User: The target is the flagellar assembly factor FliW from Hydrogenimonas.

Target sequence: MEYKAVLPIFGFDGCERVSLEQIDDIFFRMENLDDKSLPSFTLVMPTALRDDYNFDIPDHVVQKLQIENPEDVKVLNIMILNTPIETSHVNFMAPLLFNTKKGLMGQFVIEPKEGQNFGIADKLGDYIAKEDIS

Starting binder: SLRRFYFRKYREVLVMKVNTEFAKGNGGLSEEAVNRYLEKLDEALEKLKEKFEELFEKYGDTDEGEEKFKEFAEKVFEELKQ

All structures and binding effects here are computed predictions, not experimental measurements.

In the binder's first helix, V15 packs on the target's F10, A94 and V109, and F22 on its I78, M79, I80, H89 and V90. Should V15W with F22Q be avoided?

Advisor: Yes, predicted binding drops sharply, and no reliable pose emerges. Tryptophan may crowd the valine's site, and polar glutamine probably suits a largely hydrophobic patch poorly, but either could be responsible. The starting binder remains the template, the best design so far.

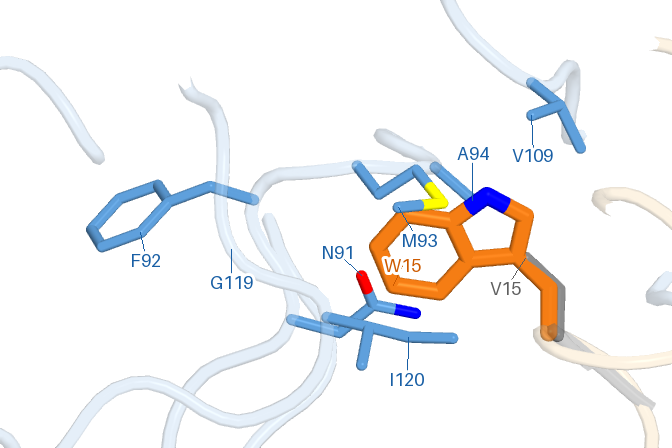
V15W laid onto the earlier pose near the target's M93, A94 and V109, with the old side chain gray, the new one orange and target residues blue. Throughout, dashed lines are the polar contacts of just the one model drawn; the description keeps to bonds found in a majority of the models.

User: Binder L14 grazes the target's I120, while binder V18 rests on N91 and I120. What is your verdict on L14V with V18E: help, hindrance or neither?

Advisor: A hindrance, in the prediction, with no dependable pose. Burying a charge beside I120 could be costly, though the shortened residue 14 may contribute. Neither is kept.

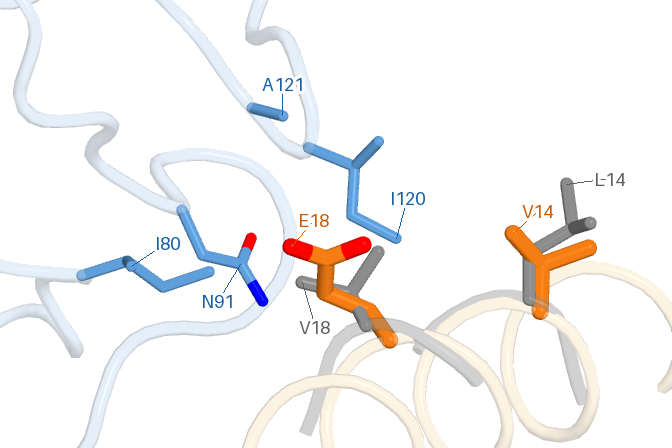
V18E and L14V with the target's I80, N91, I120 and A121.

User: Does F22M alone, replacing the binder's ring against the target's I78 to I80, H89 and V90, hold the target more firmly than the template does?

Advisor: No, less firmly, by the prediction, and the pose is uncertain. Methionine is hydrophobic too, which suggests that this patch needs phenylalanine's flat, rigid shape as well. F22 stays.

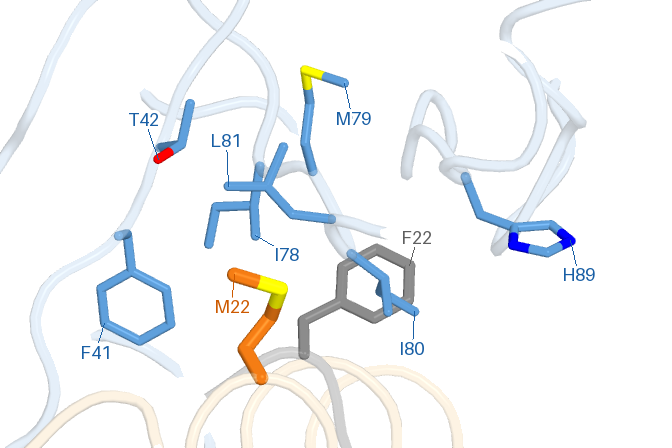
F22M among the target's F41, I78, M79, I80 and H89.

User: Binder E12 lies against the target's F10, and binder V18 against N91 and I120. Is the E12F, V18L variant worse at binding than the template?

Advisor: Yes, it is predicted to be far worse, with no trustworthy pose. Both side chains grow, so crowding is plausible at either site. The pair is dropped.

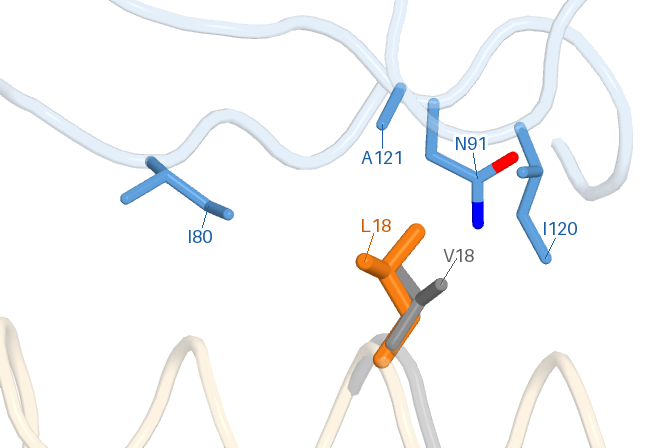
V18L near the target's I80, N91, I120 and A121.

User: Binder L14 only brushes the target's I120, whereas F22 sits against the strands bearing I80 and V90. Estimate whether L14F with F22Y improves, impairs or maintains binding.

Advisor: It likely impairs it severely, and the binder cannot be placed with confidence. Tyrosine's hydroxyl may lack room or a polar partner there, although the larger residue 14 could also matter. The template stands.

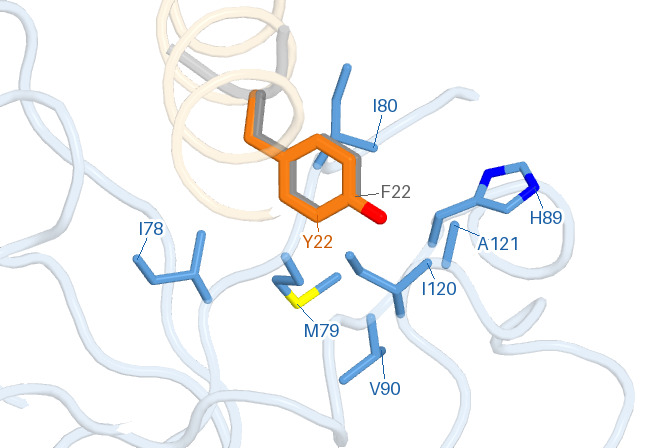
F22Y beside the target's I78, M79, I80, H89 and V90.

User: Should V18A, trimming the binder's valine against the target's N91 and I120, be avoided?

Advisor: Not necessarily; it is predicted to be neutral. Alanine still touches I120 but loses N91, so that contact seems dispensable. With no gain, the template keeps valine.

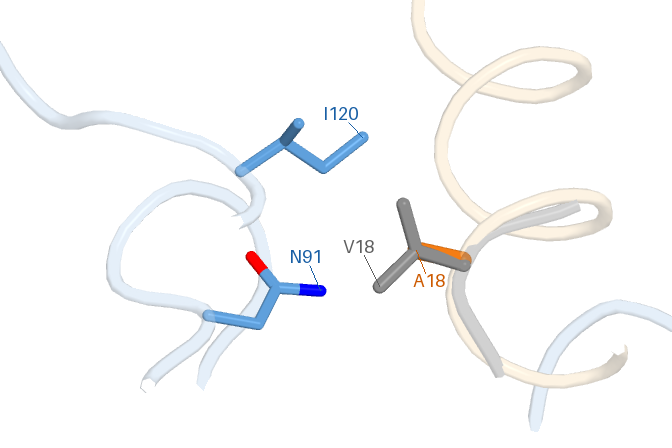
V18A with the target's N91 and I120.

User: Binder E12 packs on the target's F10, and N26, late in the first helix, skims the target's S40 to T42 and M79 to L81. Is E12Y with N26L a help, a hindrance or neither?

Advisor: A large predicted hindrance, leaving no credible pose. A ring at 12 may again fit badly, or position 26 may need a polar group. Neither is carried forward.

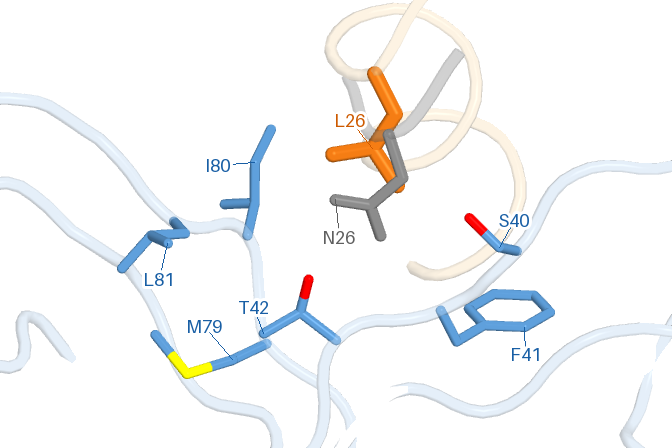
N26L laid onto the earlier pose near the target's S40 to T42 and M79 to L81.

User: Binder N19 hydrogen-bonds to the target's F10 backbone and Q107, and packs on its F12. I'm curious whether N19F binds more firmly than the template.

Advisor: No, much less firmly, according to the prediction, and no convincing pose appears. Phenylalanine cannot make the amide's hydrogen bonds and probably overfills the space. N19 is retained.

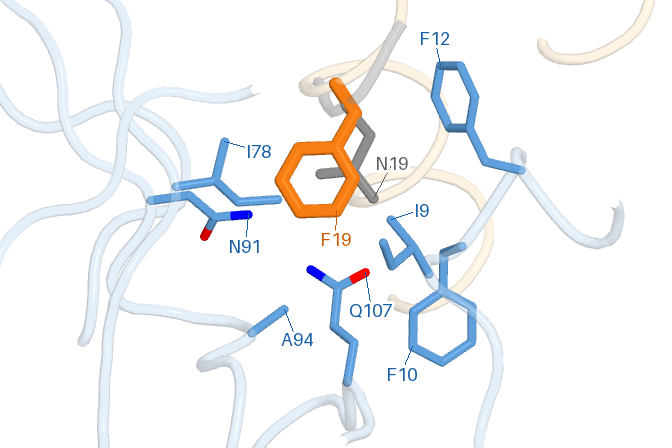
N19F laid onto the earlier pose among the target's F10, F12, N91 and Q107.

User: Binder N26 has only glancing contacts around the target's S40 and I80, and A73, in the third helix, has no steady ones. Is the N26Q, A73V variant worse than the template?

Advisor: No, it is predicted to be better, and becomes the template. Q26 hydrogen-bonds to the target's R29, presumably thanks to its longer reach. V73 stays off the interface, but an effect through the binder's fold cannot be excluded.

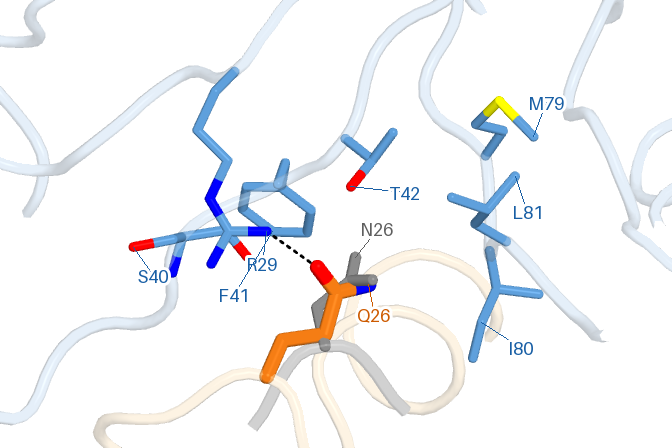
N26Q with the target's R29, S40, F41 and I80.

User: Binder Q26 now bonds to the target's R29, and Y37, in the second helix, packs on the target's G11. Estimate the effect of Q26E with Y37F.

Advisor: It likely impairs binding greatly. E26 forms a salt bridge with R29 and touches P39, but F37 hardly reaches G11, and binder L29 leaves the target's F12. Losing the tyrosine hydroxyl may loosen this edge, or the new charge may be costly to shield from water. Both are rejected.

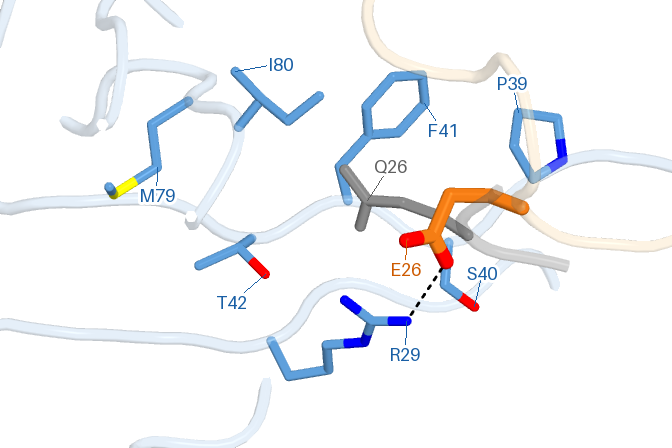
Q26E near the target's R29, P39 and S40.

User: Binder E39, in the second helix, makes no lasting target contact. Should E39K be avoided?

Advisor: Not necessarily; predicted binding is about the same. Lysine finds no partner either, which probably explains why reversing the charge matters little. The template is unchanged.

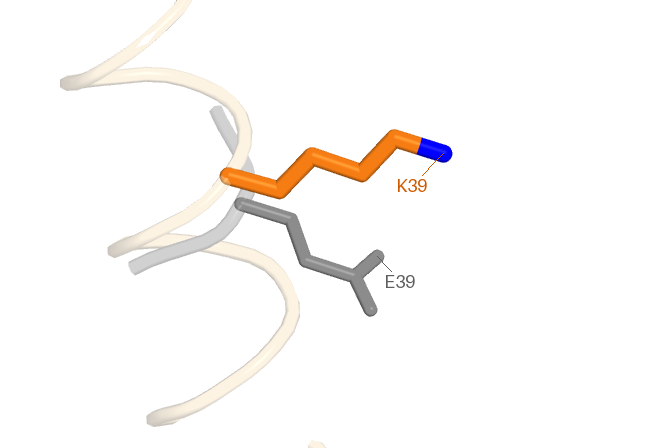
E39K, with no target residue close enough to draw.

User: Binder V34, in the same helix, also lacks steady target contact. What is your verdict on V34S?

Advisor: A help, in the prediction, and it joins the template. Serine makes no steady contact either, so the interface doesn't explain the gain. An effect on how the binder's helices settle is only a guess.

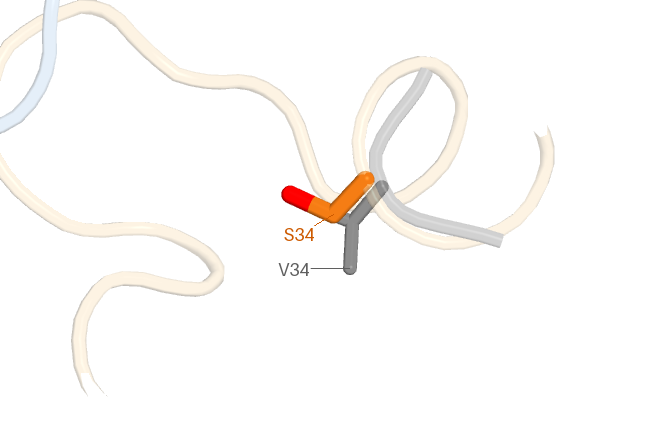
V34S, with no target residue within drawing range.

User: Binder M16 packs on the target's F10 and G11, and G27, in the loop after the first helix, grazes the target's K36, L38 and S40. Does M16I with G27H bind more firmly than the template?

Advisor: No, the modelled binding is far weaker. I16 keeps F10 and G11, and H27 touches P39, but binder V18 loses N91 and F22 loses V90 and A121. A branched residue at 16 or a stiffer loop might shift the helix. Neither is adopted.

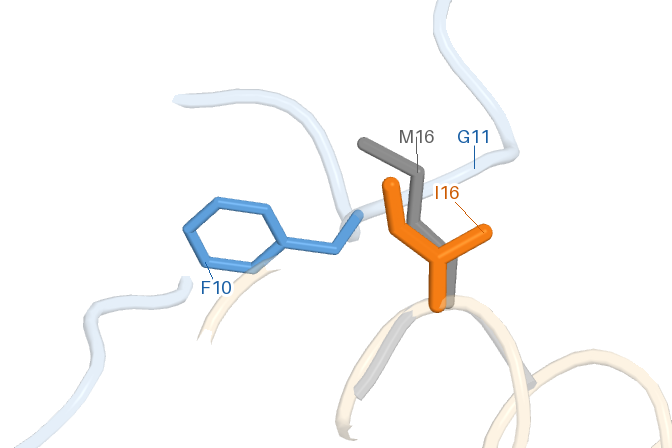
M16I against the target's F10 and G11.

User: In that binder loop, G28 makes backbone hydrogen bonds with the target's K36 and L38. The binder's R36, in the second helix, has no steady contact. Is the G28T, R36K variant worse than the template?

Advisor: No, it is computed to be better, and becomes the template. T28 packs on the target's P39 and S40 and hydrogen-bonds to the S40 backbone, while binder Q26 gains a bond to the L81 backbone. Binder V18 loses N91, A23 loses F41, and the new lysine stays clear of the target. A better seated loop is the likely reason, though the two substitutions are not separated.

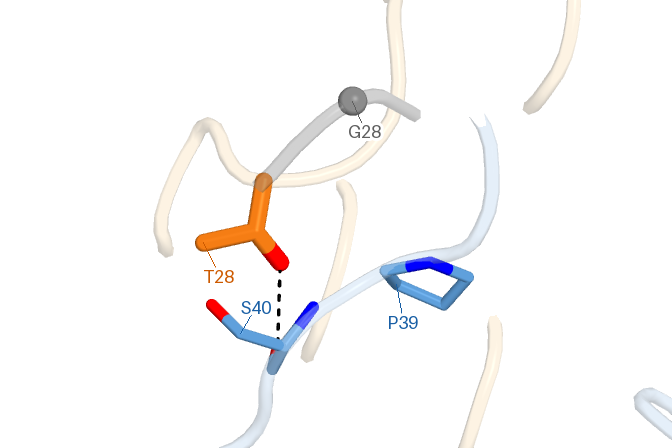
G28T by the target's P39 and S40, with the old binder laid onto the new pose.

User: Binder E39 still has no steady target contact. Estimate what E39K does on this template.

Advisor: It likely maintains binding. Lysine again engages nothing on the target, so either charge seems acceptable. E39 stays.

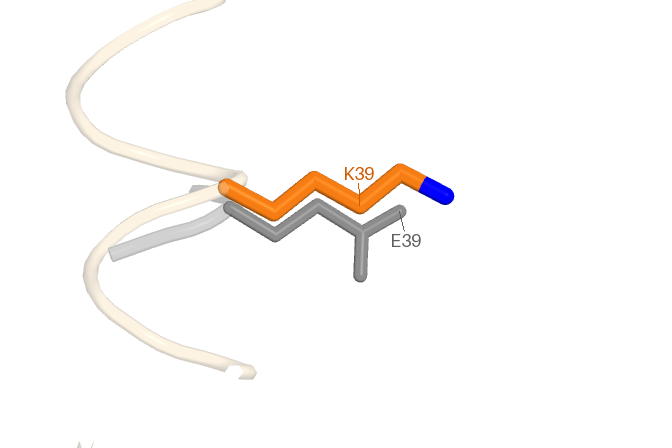
E39K on the updated template, with no target residue near enough to show.

User: Binder L14 grazes the target's I120, and F22 packs on I78 to I80, H89, V90 and A121. Should L14F with F22I be avoided?

Advisor: Yes, predicted binding falls steeply. F14 packs on I120, but I22 keeps only I80 of the old patch and meets P39 and F41 instead. Binder V18 gains I80 and A23 gains the target's F12, while Q26 switches its bond from L81 to S40, and T28 loses S40. The helix seems to reseat without the ring at 22, though F14 may share the blame. Both are discarded.

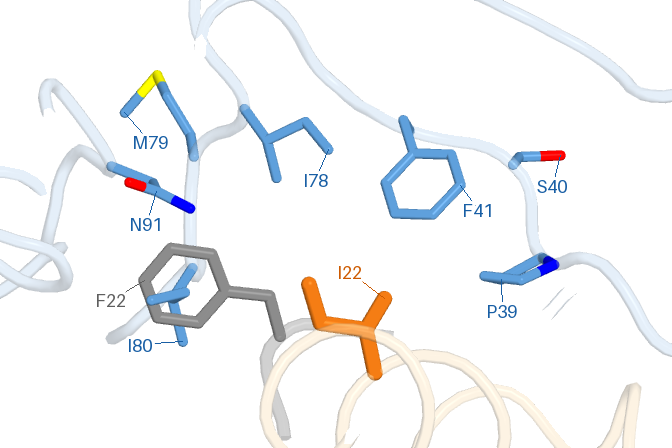
F22I among the target's P39, F41, I78 and I80.

User: Binder A23 and T28 both pack on the target's P39, and T28 also touches and hydrogen-bonds to S40. Is A23G with T28L a help, a hindrance or neither?

Advisor: A predicted hindrance. G23 only skims P39 to F41, and L28 packs on the target's K36 instead of P39 and S40. Binder V18 regains N91, and Q26 trades L81 for R29. Leucine lacks threonine's hydroxyl, and glycine removes packing and tends to weaken helices, so either may contribute. The template holds.

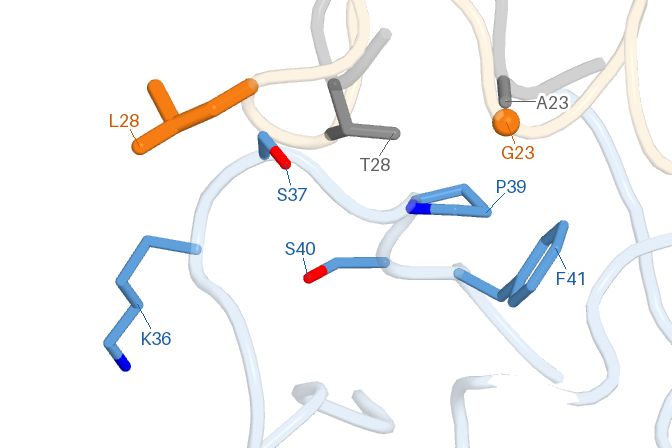
T28L and A23G near the target's K36, P39 and S40, with the old binder laid onto the new pose.

User: Binder M16 covers the target's F10 and G11. I'm curious whether M16N alone binds more firmly than the template.

Advisor: No, it is expected to bind far less firmly, and no reliable pose forms. A short polar side chain probably cannot cover this loop as long, flexible methionine does. M16 remains.

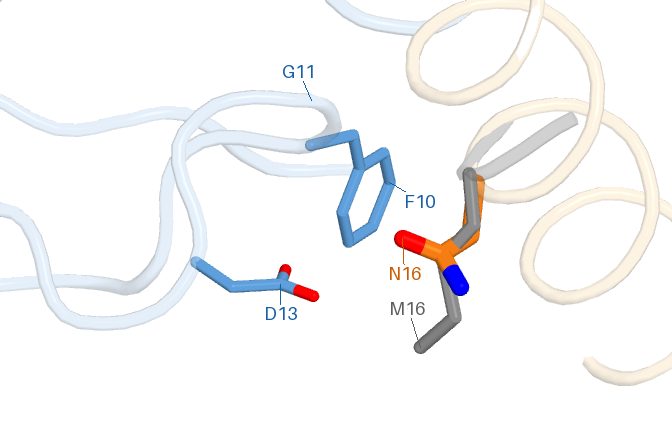
M16N beside the target's F10, G11 and D13.

User: Binder E12 touches the target's F10, and V18 its I120. Is the E12W, V18F variant worse than the template?

Advisor: Yes, far worse in the prediction, with no dependable pose. Two large rings may keep the helix from lying against the target, though their effects cannot be told apart. Neither is kept.

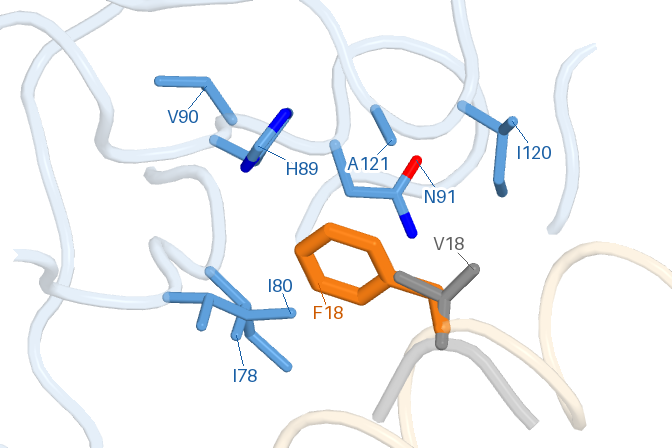
V18F near the target's I80, N91, I120 and A121.

User: Which design is best overall, and what does this target want?

Advisor: The best carries N26Q, G28T, V34S, R36K and A73V. It is predicted to bind far better than the start, with a confidently modelled interface.

Its sequence is: SLRRFYFRKYREVLVMKVNTEFAKGQGTLSEEASNKYLEKLDEALEKLKEKFEELFEKYGDTDEGEEKFKEFVEKVFEELKQ

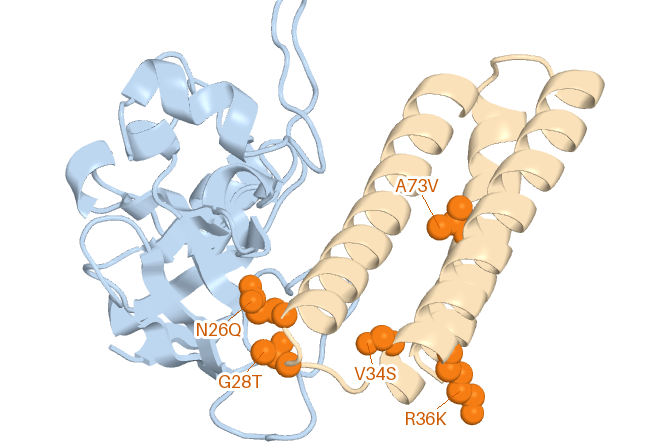
The final complex, with the target pale blue, the binder pale orange and the side chains that differ from the start as orange spheres.

The predictions favor a binder whose first helix carries the interface. They favor phenylalanine at 22 against the target's I78 to I80, H89, V90 and A121, asparagine at 19 bonding to the F10 backbone and Q107, and methionine at 16 over F10 and G11. Single substitutions at each weaken predicted binding. Compact side chains appear to suit binder positions 15, 18 and 23, with alanine tolerated at 18.

Around the helix's end, the predictions favor uncharged polar residues that reach the target's backbone, Q26 to L81 and T28 to S40, although each arrives with another substitution. Binder R4 and K81 form salt bridges with the target's E111 and D13, R11 packs on M93 and V109, L29 on F12 and P39, and Y37 bonds to the G11 backbone. None of these is tested alone. Away from the interface, serine is favored at binder position 34, and 39 accepts either charge.

The predictions argue against replacing the binder's F22, putting a ring in place of N19 or making M16 short and polar. On weaker evidence from paired substitutions, they also disfavor aromatics at 12, 14 and 15, and larger or charged residues at 18.